# Editing a minibinder against a bacterial SDR family oxidoreductase

The target, a bacterial SDR family oxidoreductase: MKVFIIGIAGGVGRRVAEQLAEQGDEPTGLVRRQEQVEAFTSQGIQTVRGDLVAMSVDDLAAAMRGCDAIVFSAGAGGTESDAATSQVDGDGPGKLAAAAKRAGVRRFLLVSVFPEAWRERRMDDSFEHYMVEKKKAETQLVLTDLDWLILRPSALTNEPGTGEVDLGLAKVHTEIPRDDVAATVIALLRAPALSRLILEVTGGTVAISVAIEALSDAAA

The starting 68-residue minibinder: SILSEMKYYASYYGDDDDDDDDDEERDARFDKALKAVEKSIKEKSEKGDSEDEIREEAIKIIKSYYGV

This is the structural model for those sequences.
């Protein structure tokens, strides 16, 4: 399986790339800096140097041509402007979806957020803007005719993955290792019966393969 | 818990894919920020500070680790 990852150098995206490569699949994606290209090449992962914001839809389509799936796991991060968050987190998924249609790539997974979690107390304006943009990205993707999935993970940790989750249509927000989010993304990409669904995932006690099988059986 | 809430907030900062840090440095910054938050929550809770005061300090700590 050849997978084009937007955000391949990020916390979740890199773990998706590493796990795909370990499994004998072919991860690729965009990185903005030459040293990132070299770092990935040293791991046997080929990447394209480019900027999601600056590249045209045609350029993005060319970069992903021949891939089986798209994973969007990018964010501008809290250290950049609200405008950067709008361009990357908000508008990026719709732009990538247009490129995917042009390239004939139908499988598209967006890593999103729990939209309601911890917002009753309002943290700050930039975080609220981020949440608005993540919702905008979801609304743009669901309007396409792609075989899309939206995965909303709970609070991320760097603890070792357990291989066990609580995955479904609606979950109570807790915590989840980035390793287990990445493993869930990969398992979802391999489940063709799961399409055009918004799923929530948090730490749990069910093996990822069992959770995916149960959801796939319910969808059939 | 306030700590789980702050882990969610910190994820907004911790997944920038274009910084100069390698993966270990990026992970360490996230972990150090949350360790500092956990310590602050514990100390302020023992002093009887309100939940709002504890949250405000926790957000400030996270921002300081990311230079904002």
């Amino acid at each position: 399986m050849k997978v084009f990852i937007i955000g391949i150098a990020g916390g979740v995206g890199r773990r998706v790339a590493e796990q795909l490569a370990e499994q004998g699949d072919e991860p690729t994606g965009l990185v903005r800096r030459q040293e990132q290209v070299e770092a990935f090449t040293s791991q046997g992962i080929q990447t394209v140097r480019g900027d999601l914001v600056a590249m045209s839809v045609d350029d993005l389509a060319a970069a992903m041509r021949g891939c089986d799936a798209i994973v969007f796991s990018a964010g501008a991060g809290g250290t950049e402007s609200d405008a950067a968050t709008s361009q990357v987190d908000g508008d990026g998924p719709g732009k990538l979806a247009a490129a995917a249609k042009r390239a004939g790539v139908r499988r598209f997974l967006l890593v999103s957020v729990f939209p309601e979690a911890w917002r009753e107390r309002r943290m700050d304006d930039s975080f609220e803007h981020y949440m608005v943009e993540k919702k905008k990205a979801e609304t743009q993707l669901v309007l396409t005719d792609l075989d899309w999935l939206i995965l909303r993970p709970s609070a991320l940790t760097n603890e070792p993955g357990t291989g066990e989750v609580d995955l479904g249509l609606a979950k109570v927000h807790t915590e989840i290792p980035r390793d287990d989010v990445a493993a869930t993304v990969i398992a979802l990409l391999r489940a063709p019966a799961l399409s055009r669904l918004i799923l929530e995932v948090t730490g749990g006690t069910v093996a990822i393969s069992v959770a995916i099988e149960a959801l796939s059986d319910a969808a059939a | 818990s306030i700590l789980s809430e702050m882990k969610y907030y910190a994820s907004y900062y911790g997944d920038d894919d274009d910084d100069d840090d390698d993966d270990e440095e990026r992970d360490a910054r996230f972990d150090k920020a949350l360790k500092a938050v956990e310590k602050s929550i514990k100390e302020k809770s023992e002093k009887g500070d309100s939940e709002d005061e504890i949250r405000e300090e926790a957000i400030k700590i996270i921002k300081s680790y990311y230079g904002v």

The target site offered a hydrophobic patch around Trp118, Met123 and Phe127, bordered by Asp124. It also included a glycine-rich loop from Gly75 to Gly78 and several arginines, among them Arg14, Arg15, Arg32, Arg33 and Arg178. The binder met this surface with three helices and an acidic loop between the first two.

Every structure and binding outcome here came from computation rather than experiment.

## 1. Tyr8→Pro and Asp23→Glu

The outcome of Tyr8→Pro with Asp23→Glu was a large loss of predicted binding. In helix 1, Tyr8 had nestled against target Trp118 and Phe127, while Asp23 in helix 2 had formed a salt bridge with target Arg14. The variant could not be placed reliably, perhaps because proline both removed the aromatic ring and disrupted the helix.

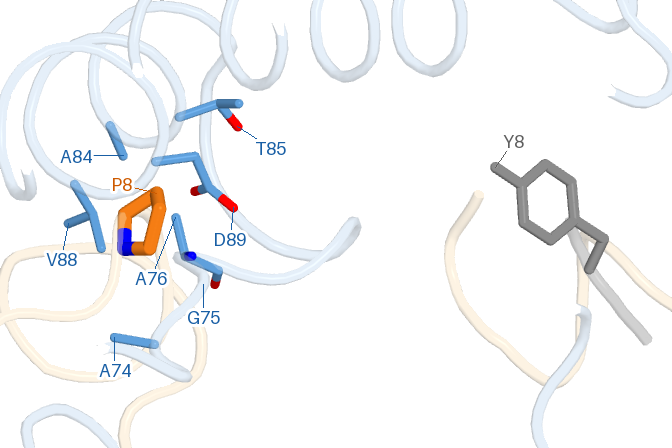
Tyr8→Pro overlaid on the earlier pose, with the old side chain gray, the new one orange, and target residues including Gly75, Thr85 and Val88 blue. Each close-up shows one of several predicted models, with close polar atoms joined by dashes; the discussion ignores those that don't recur across predictions.

## 2. Tyr12→Phe and Asp19→Ser

As a result of Tyr12→Phe and Asp19→Ser, predicted affinity increased. In helix 1, Phe12 gave up tyrosine's hydrogen bond to the target's Ser126 backbone but still packed against Phe127 and Tyr130, suggesting the hydroxyl was dispensable. In the loop, Ser19 turned a glancing contact with target Arg33 into a backbone hydrogen bond. Either edit could have helped, and this variant became the current lead.

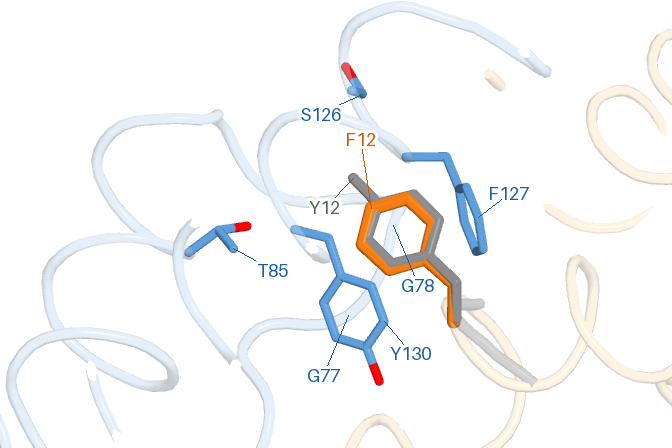
Tyr12→Phe beside target Gly78, Ser126, Phe127 and Tyr130.

## 3. Tyr13→Ser, Asp18→Gln and Asp20→Glu

Carrying Tyr13→Ser, Asp18→Gln and Asp20→Glu, the binder was expected to attach far less firmly. Ser13 traded ring packing on target Gly78 for a hydrogen bond. Neutral Gln18 lost the salt bridges to target Arg32 and Arg33, although Glu20 now leaned on the latter. Lost charge pairing and lost bulk may both have mattered.

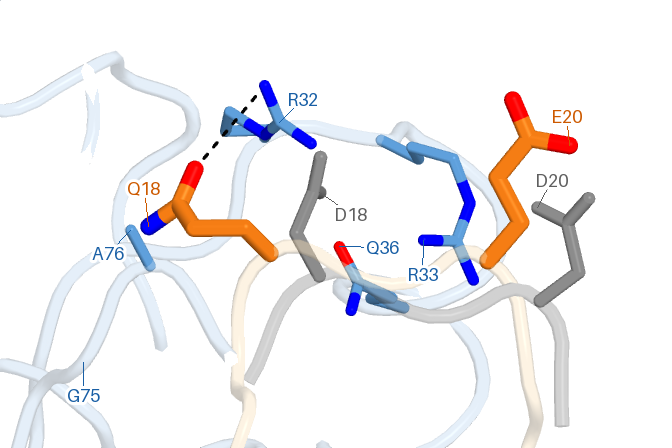
Asp18→Gln and Asp20→Glu near target Arg32, Arg33 and Gln36.

## 4. Asp18→Glu, Arg55→Glu and Val68→Ala

Binding-wise, the Asp18→Glu, Arg55→Glu and Val68→Ala variant was predicted to be severely impaired. Asp18 had paired with target Arg32 and Arg33, Arg55 in helix 3 had rested on target Arg121, and the terminal Val68 had touched target Thr79. Removing the like-charge pairing at position 55 looked sensible, but no dependable pose emerged to explain the result.

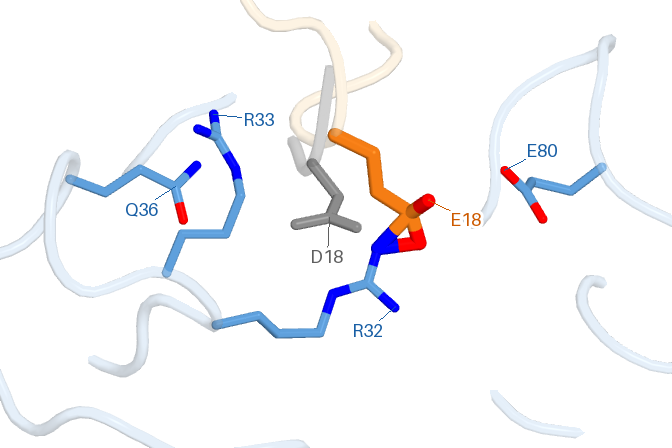
Asp18→Glu with target Arg32, Arg33, Gln36 and Glu80.

## 5. Asp16→Gly and Asp23→Ala

With Asp16→Gly and Asp23→Ala, modelled binding improved over the current lead, and both edits were kept. Position 16 only grazed the target before and after, but neighboring Asp17 gained a backbone hydrogen bond with target Gly75. Glycine's flexibility may have let the loop settle differently. Ala23 still touched target Arg14, losing both that salt bridge and a like-charge encounter with target Glu18.

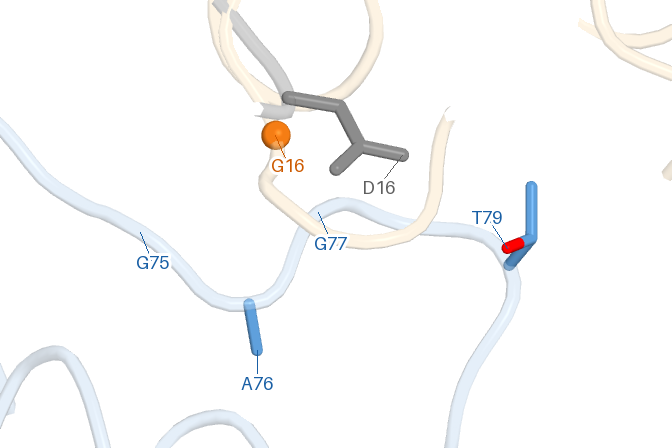
Asp16→Gly beside target Gly75, Ala76, Gly77 and Thr79.

## 6. Tyr8→Phe and Tyr9→Glu

The computed effect of Tyr8→Phe with Tyr9→Glu was unfavorable for binding. Phe8 stayed in the hydrophobic patch but lost the hydrogen bond to the target's Phe114 backbone. Glu9 lost the hydrogen bond to target Asp124 and put a charge against Met123 and Phe127, probably a poor setting for a carboxylate.

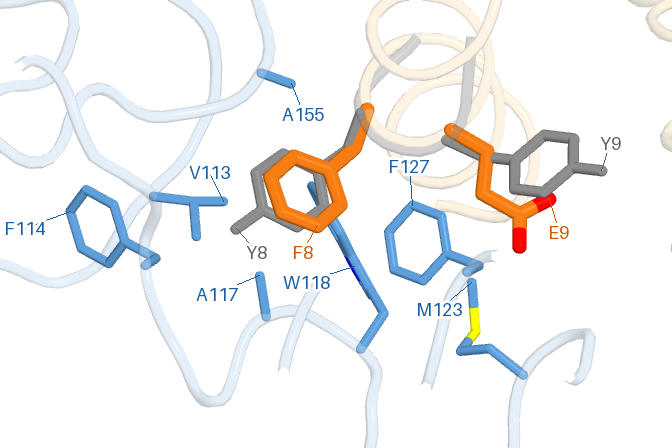
Tyr8→Phe and Tyr9→Glu among target Phe114, Trp118, Met123 and Phe127.

## 7. Ser4→Val, Gly14→Ala and Phe30→Glu

The outcome of Ser4→Val, Gly14→Ala and Phe30→Glu was a predicted gain in binding, and all three entered the current lead. Val4 gave up a hydrogen bond to target Glu175 and packed against Trp118 and Thr174. Ala14 merely brushed target Arg178 but may have steadied helix 1. In helix 2, Glu30 replaced packing on that arginine with a salt bridge and hydrogen-bonded to target Asn158. Their contributions could not be separated.

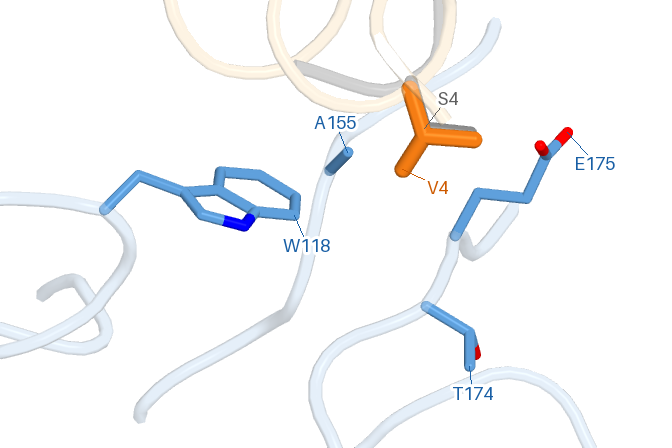
Ser4→Val near target Trp118, Thr174 and Glu175.

## 8. Tyr9→Phe and Asp31→Arg

As a result of Tyr9→Phe and Asp31→Arg, computed affinity decreased. Phe9 preserved the ring's packing but had no hydroxyl to offer target Asp124. Arg31 made no lasting contact where aspartate had hydrogen-bonded to target Asn158. Either missing bond could have contributed.

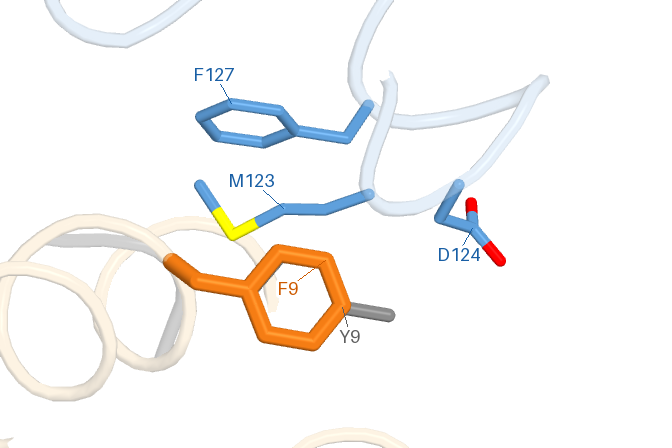
Tyr9→Phe against target Met123, Asp124 and Phe127.

## 9. Tyr9→Phe and Ala23→Gln

Carrying Tyr9→Phe and Ala23→Gln, the binder was predicted to hold on less firmly. Gln23 touched target Arg14 as alanine had, though binder Asp27 lost its salt bridge to that arginine. Phe9 again lacked the bond to target Asp124, adding to the suspicion that this hydroxyl mattered.

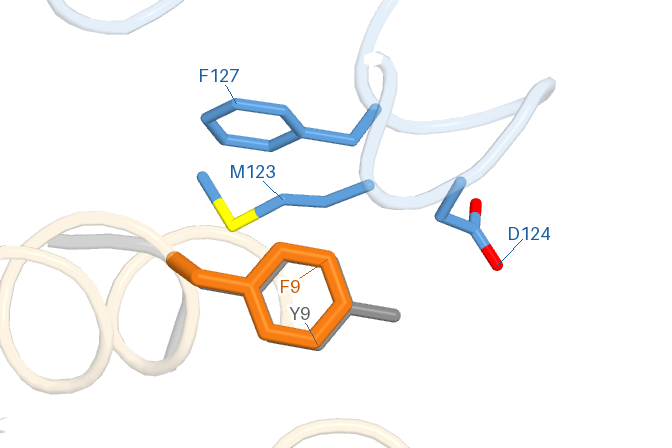
Tyr9→Phe with target Met123, Asp124 and Phe127.

## 10. Val4→Ala, Met6→Arg and Arg26→Tyr

In modelled binding, the Val4→Ala, Met6→Arg and Arg26→Tyr variant was greatly impaired. Val4 and Met6 had rested on target Trp118 and Met123 respectively, and Arg26 had hydrogen-bonded to the target's Ala9 backbone. Lost hydrophobic contact was a plausible cause, but the new pose was too uncertain to tell.

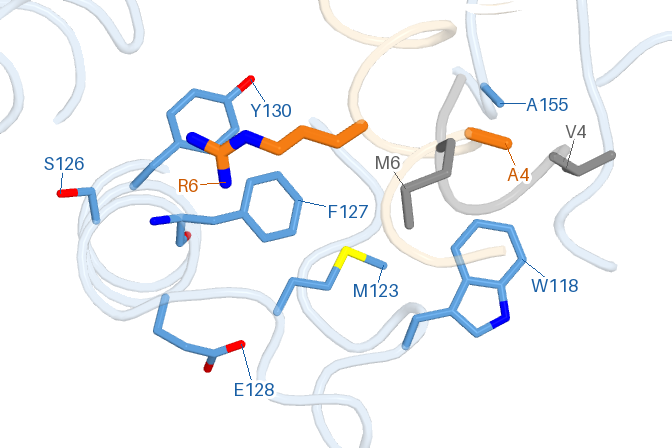
Val4→Ala and Met6→Arg overlaid on the earlier pose, with target Trp118, Met123 and Phe127.

## 11. Tyr8→Ser, Phe12→Val and Ala23→Glu

With Tyr8→Ser, Phe12→Val and Ala23→Glu, predicted binding deteriorated versus the current lead. Ser8 hydrogen-bonded to target Trp118 and His173 but lacked tyrosine's broad packing, and Val12 lost contact with target Gly77 and Gly78. Glu23 restored the salt bridge to target Arg14, along with the like-charge approach to Glu18. The new polar contacts apparently could not make up for the missing rings.

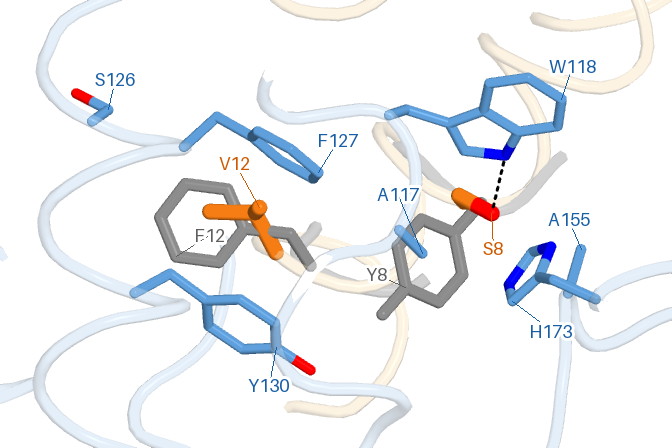
Tyr8→Ser and Phe12→Val among target Trp118, Phe127, Tyr130 and His173.

## 12. Tyr9→Ala and Tyr66→Arg

The modelled effect of Tyr9→Ala with Tyr66→Arg was strongly unfavorable for binding. Ala9 still touched target Phe127 but no longer reached Met123 or Asp124. Position 66 in helix 3, previously peripheral, gained a hydrogen bond to the target's Gly78 backbone, while binder Tyr13 shifted away from that glycine. The gap at position 9 may have unsettled its neighbors.

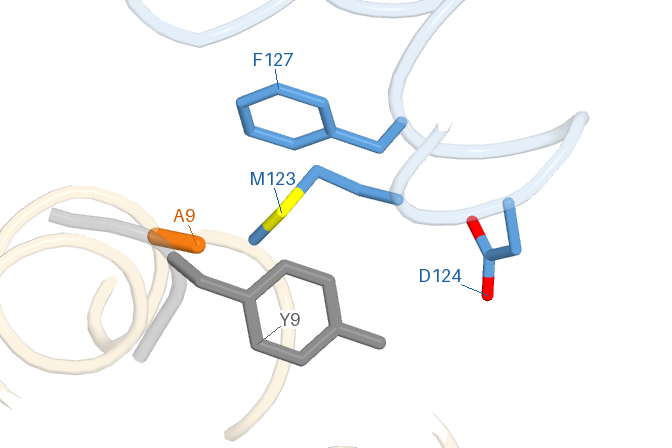
Tyr9→Ala beside target Met123, Asp124 and Phe127.

## 13. Tyr9→Leu and Ile59→Asn

The outcome of Tyr9→Leu with Ile59→Asn was a loss of predicted binding. Leu9 lost the hydrogen bond to target Asp124 and the packing on Met123. Ile59 in helix 3 had also covered that methionine, which Asn59 only skimmed, so a hydrophobic surface was probably left more exposed.

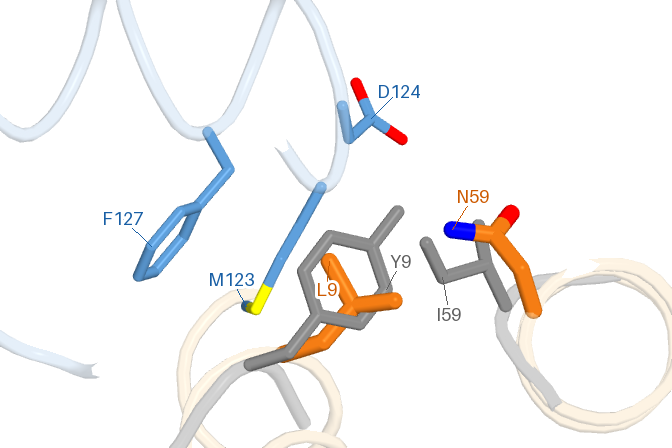
Tyr9→Leu and Ile59→Asn around target Met123, Asp124 and Phe127.

## 14. Tyr8→Gln and Arg26→Lys

After Tyr8→Gln and Arg26→Lys, predicted affinity roughly held, and the current lead stayed in place. Gln8 lost the bond to target Phe114, but kept packing on Ala117, Trp118 and His173 and hydrogen-bonded to the histidine. Lys26 lost arginine's bond to target Ala9. Neither that bond nor a ring at position 8 seemed essential.

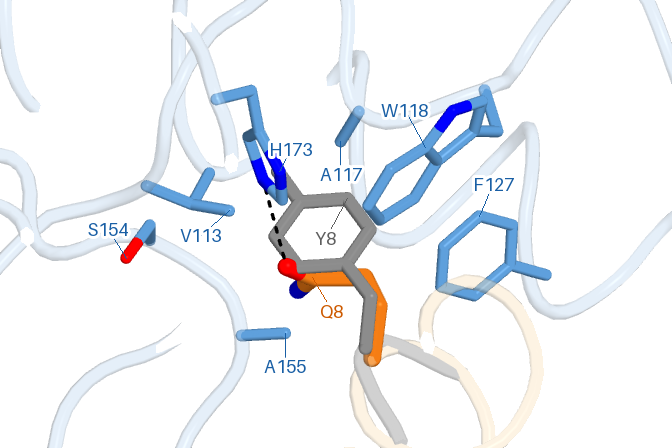
Tyr8→Gln among target Ala117, Trp118, Phe127 and His173.

## 15. Phe12→Tyr and Tyr13→Gln

Carrying Phe12→Tyr and Tyr13→Gln, the binder was expected to attach less firmly. Tyr12 regained its hydrogen bond to target Ser126 but lost the backbone bond with Gly78. Gln13 hardly reached that glycine, where tyrosine had packed. A looser fit along the target's glycine-rich loop was a possible cause.

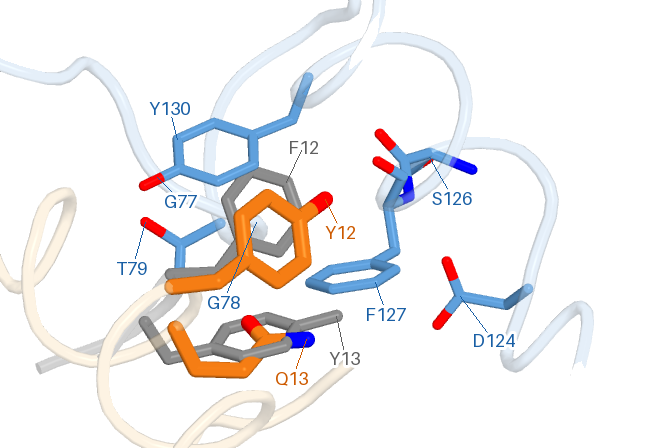
Phe12→Tyr and Tyr13→Gln near target Gly78, Thr79, Ser126 and Phe127.

## 16. Glu5→Leu and Lys63→Pro

Binding-wise, the Glu5→Leu and Lys63→Pro variant was computed to be impaired. Leu5 packed against target Trp118 and Met123 but forfeited the salt bridge to Arg121. Pro63 lost the salt bridge to target Asp124 and may also have distorted helix 3.

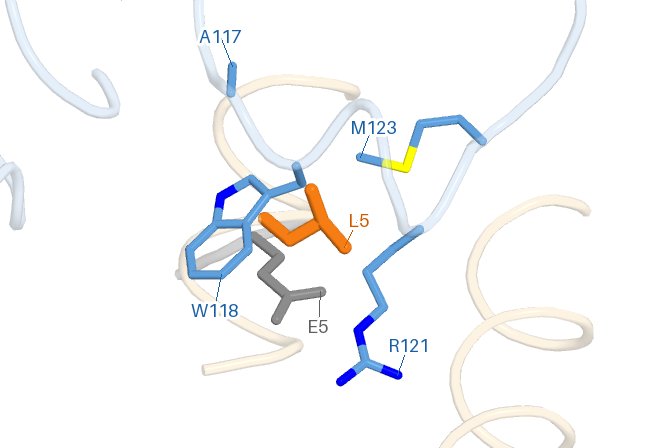
Glu5→Leu beside target Trp118, Arg121 and Met123.

## 17. Glu5→Arg, Lys7→Tyr and Asp27→Glu

With Glu5→Arg, Lys7→Tyr and Asp27→Glu, predicted binding fell far below that of the current lead. Arg5 turned a salt bridge with target Arg121 into a like-charge pairing, and Tyr7 lost the salt bridge to target Glu175 despite broader packing. Glu27 kept its bridges to target Arg14 and Arg15, making the helix 1 edits the likelier cause.

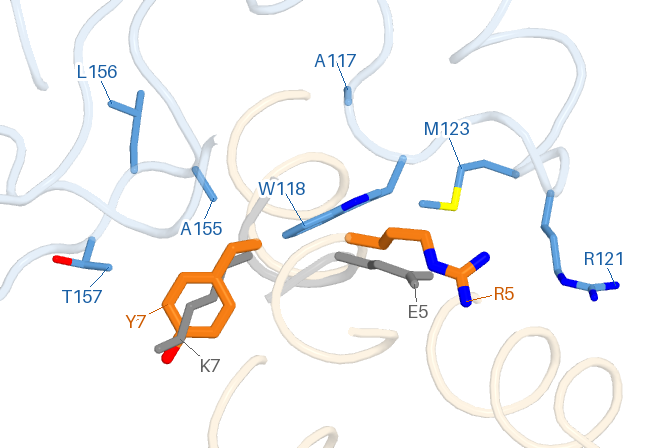
Glu5→Arg and Lys7→Tyr near target Trp118, Arg121, Ala155 and Thr157.

## 18. Tyr13→Phe and Glu30→Phe

The predicted effect of Tyr13→Phe with Glu30→Phe was about neutral for binding, and neither edit was kept. Phe13 lay against target Gly78 just as tyrosine had. Phe30 gave up the polar bonds to target Asn158 and Arg178, which cautioned against crediting Glu30 alone for variant 7.

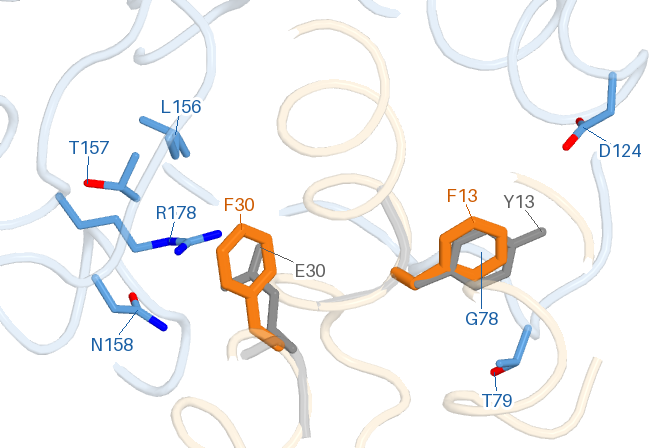
Tyr13→Phe and Glu30→Phe with target Gly78, Asn158 and Arg178.

## The resulting design

The best design overall was variant 7: SILVEMKYYASFYADGDDSDDDAEERDAREDKALKAVEKSIKEKSEKGDSEDEIREEAIKIIKSYYGV

It carried Ser4→Val, Tyr12→Phe, Gly14→Ala, Asp16→Gly, Asp19→Ser, Asp23→Ala and Phe30→Glu. Its predicted binding was far better than the starting design's, and its interface was modelled with confidence.

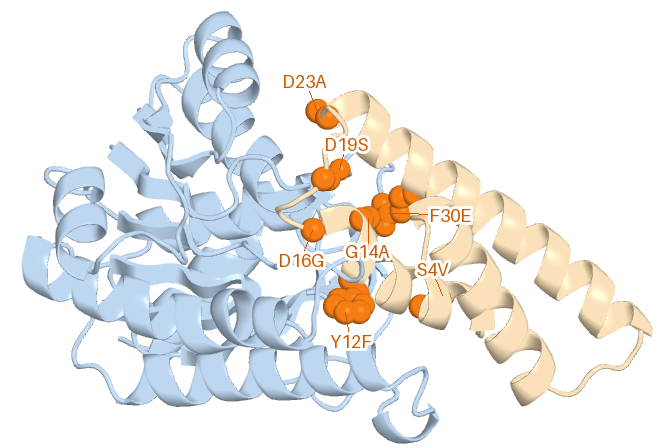
The final complex, with the target pale blue, the binder pale orange and the side chains that differ from the start as orange spheres.

## What this target wants

Because edits always came in groups, these preferences are inferences. The predictions favored a first helix that covered the hydrophobic patch. Tyr9 combined packing with a hydrogen bond to target Asp124, and every variant replacing it fared worse. Position 8 suited tyrosine or glutamine, which could both pack and hydrogen-bond. Phe12 and an aromatic residue at 13 suited the target's glycine-rich loop, with Val4, Met6 and Ile59 adding hydrophobic cover at the patch.

Around that core, the predictions favored complementary charges: binder Glu5, Lys7, Asp18 and Lys63 opposite target Arg121, Glu175, Arg32 and Asp124, respectively. Small neutral residues suited positions 14, 16, 19 and 23, while position 30 was more tolerant. The predictions argued against helical prolines, small replacements for the central aromatics, and a positive charge at position 5.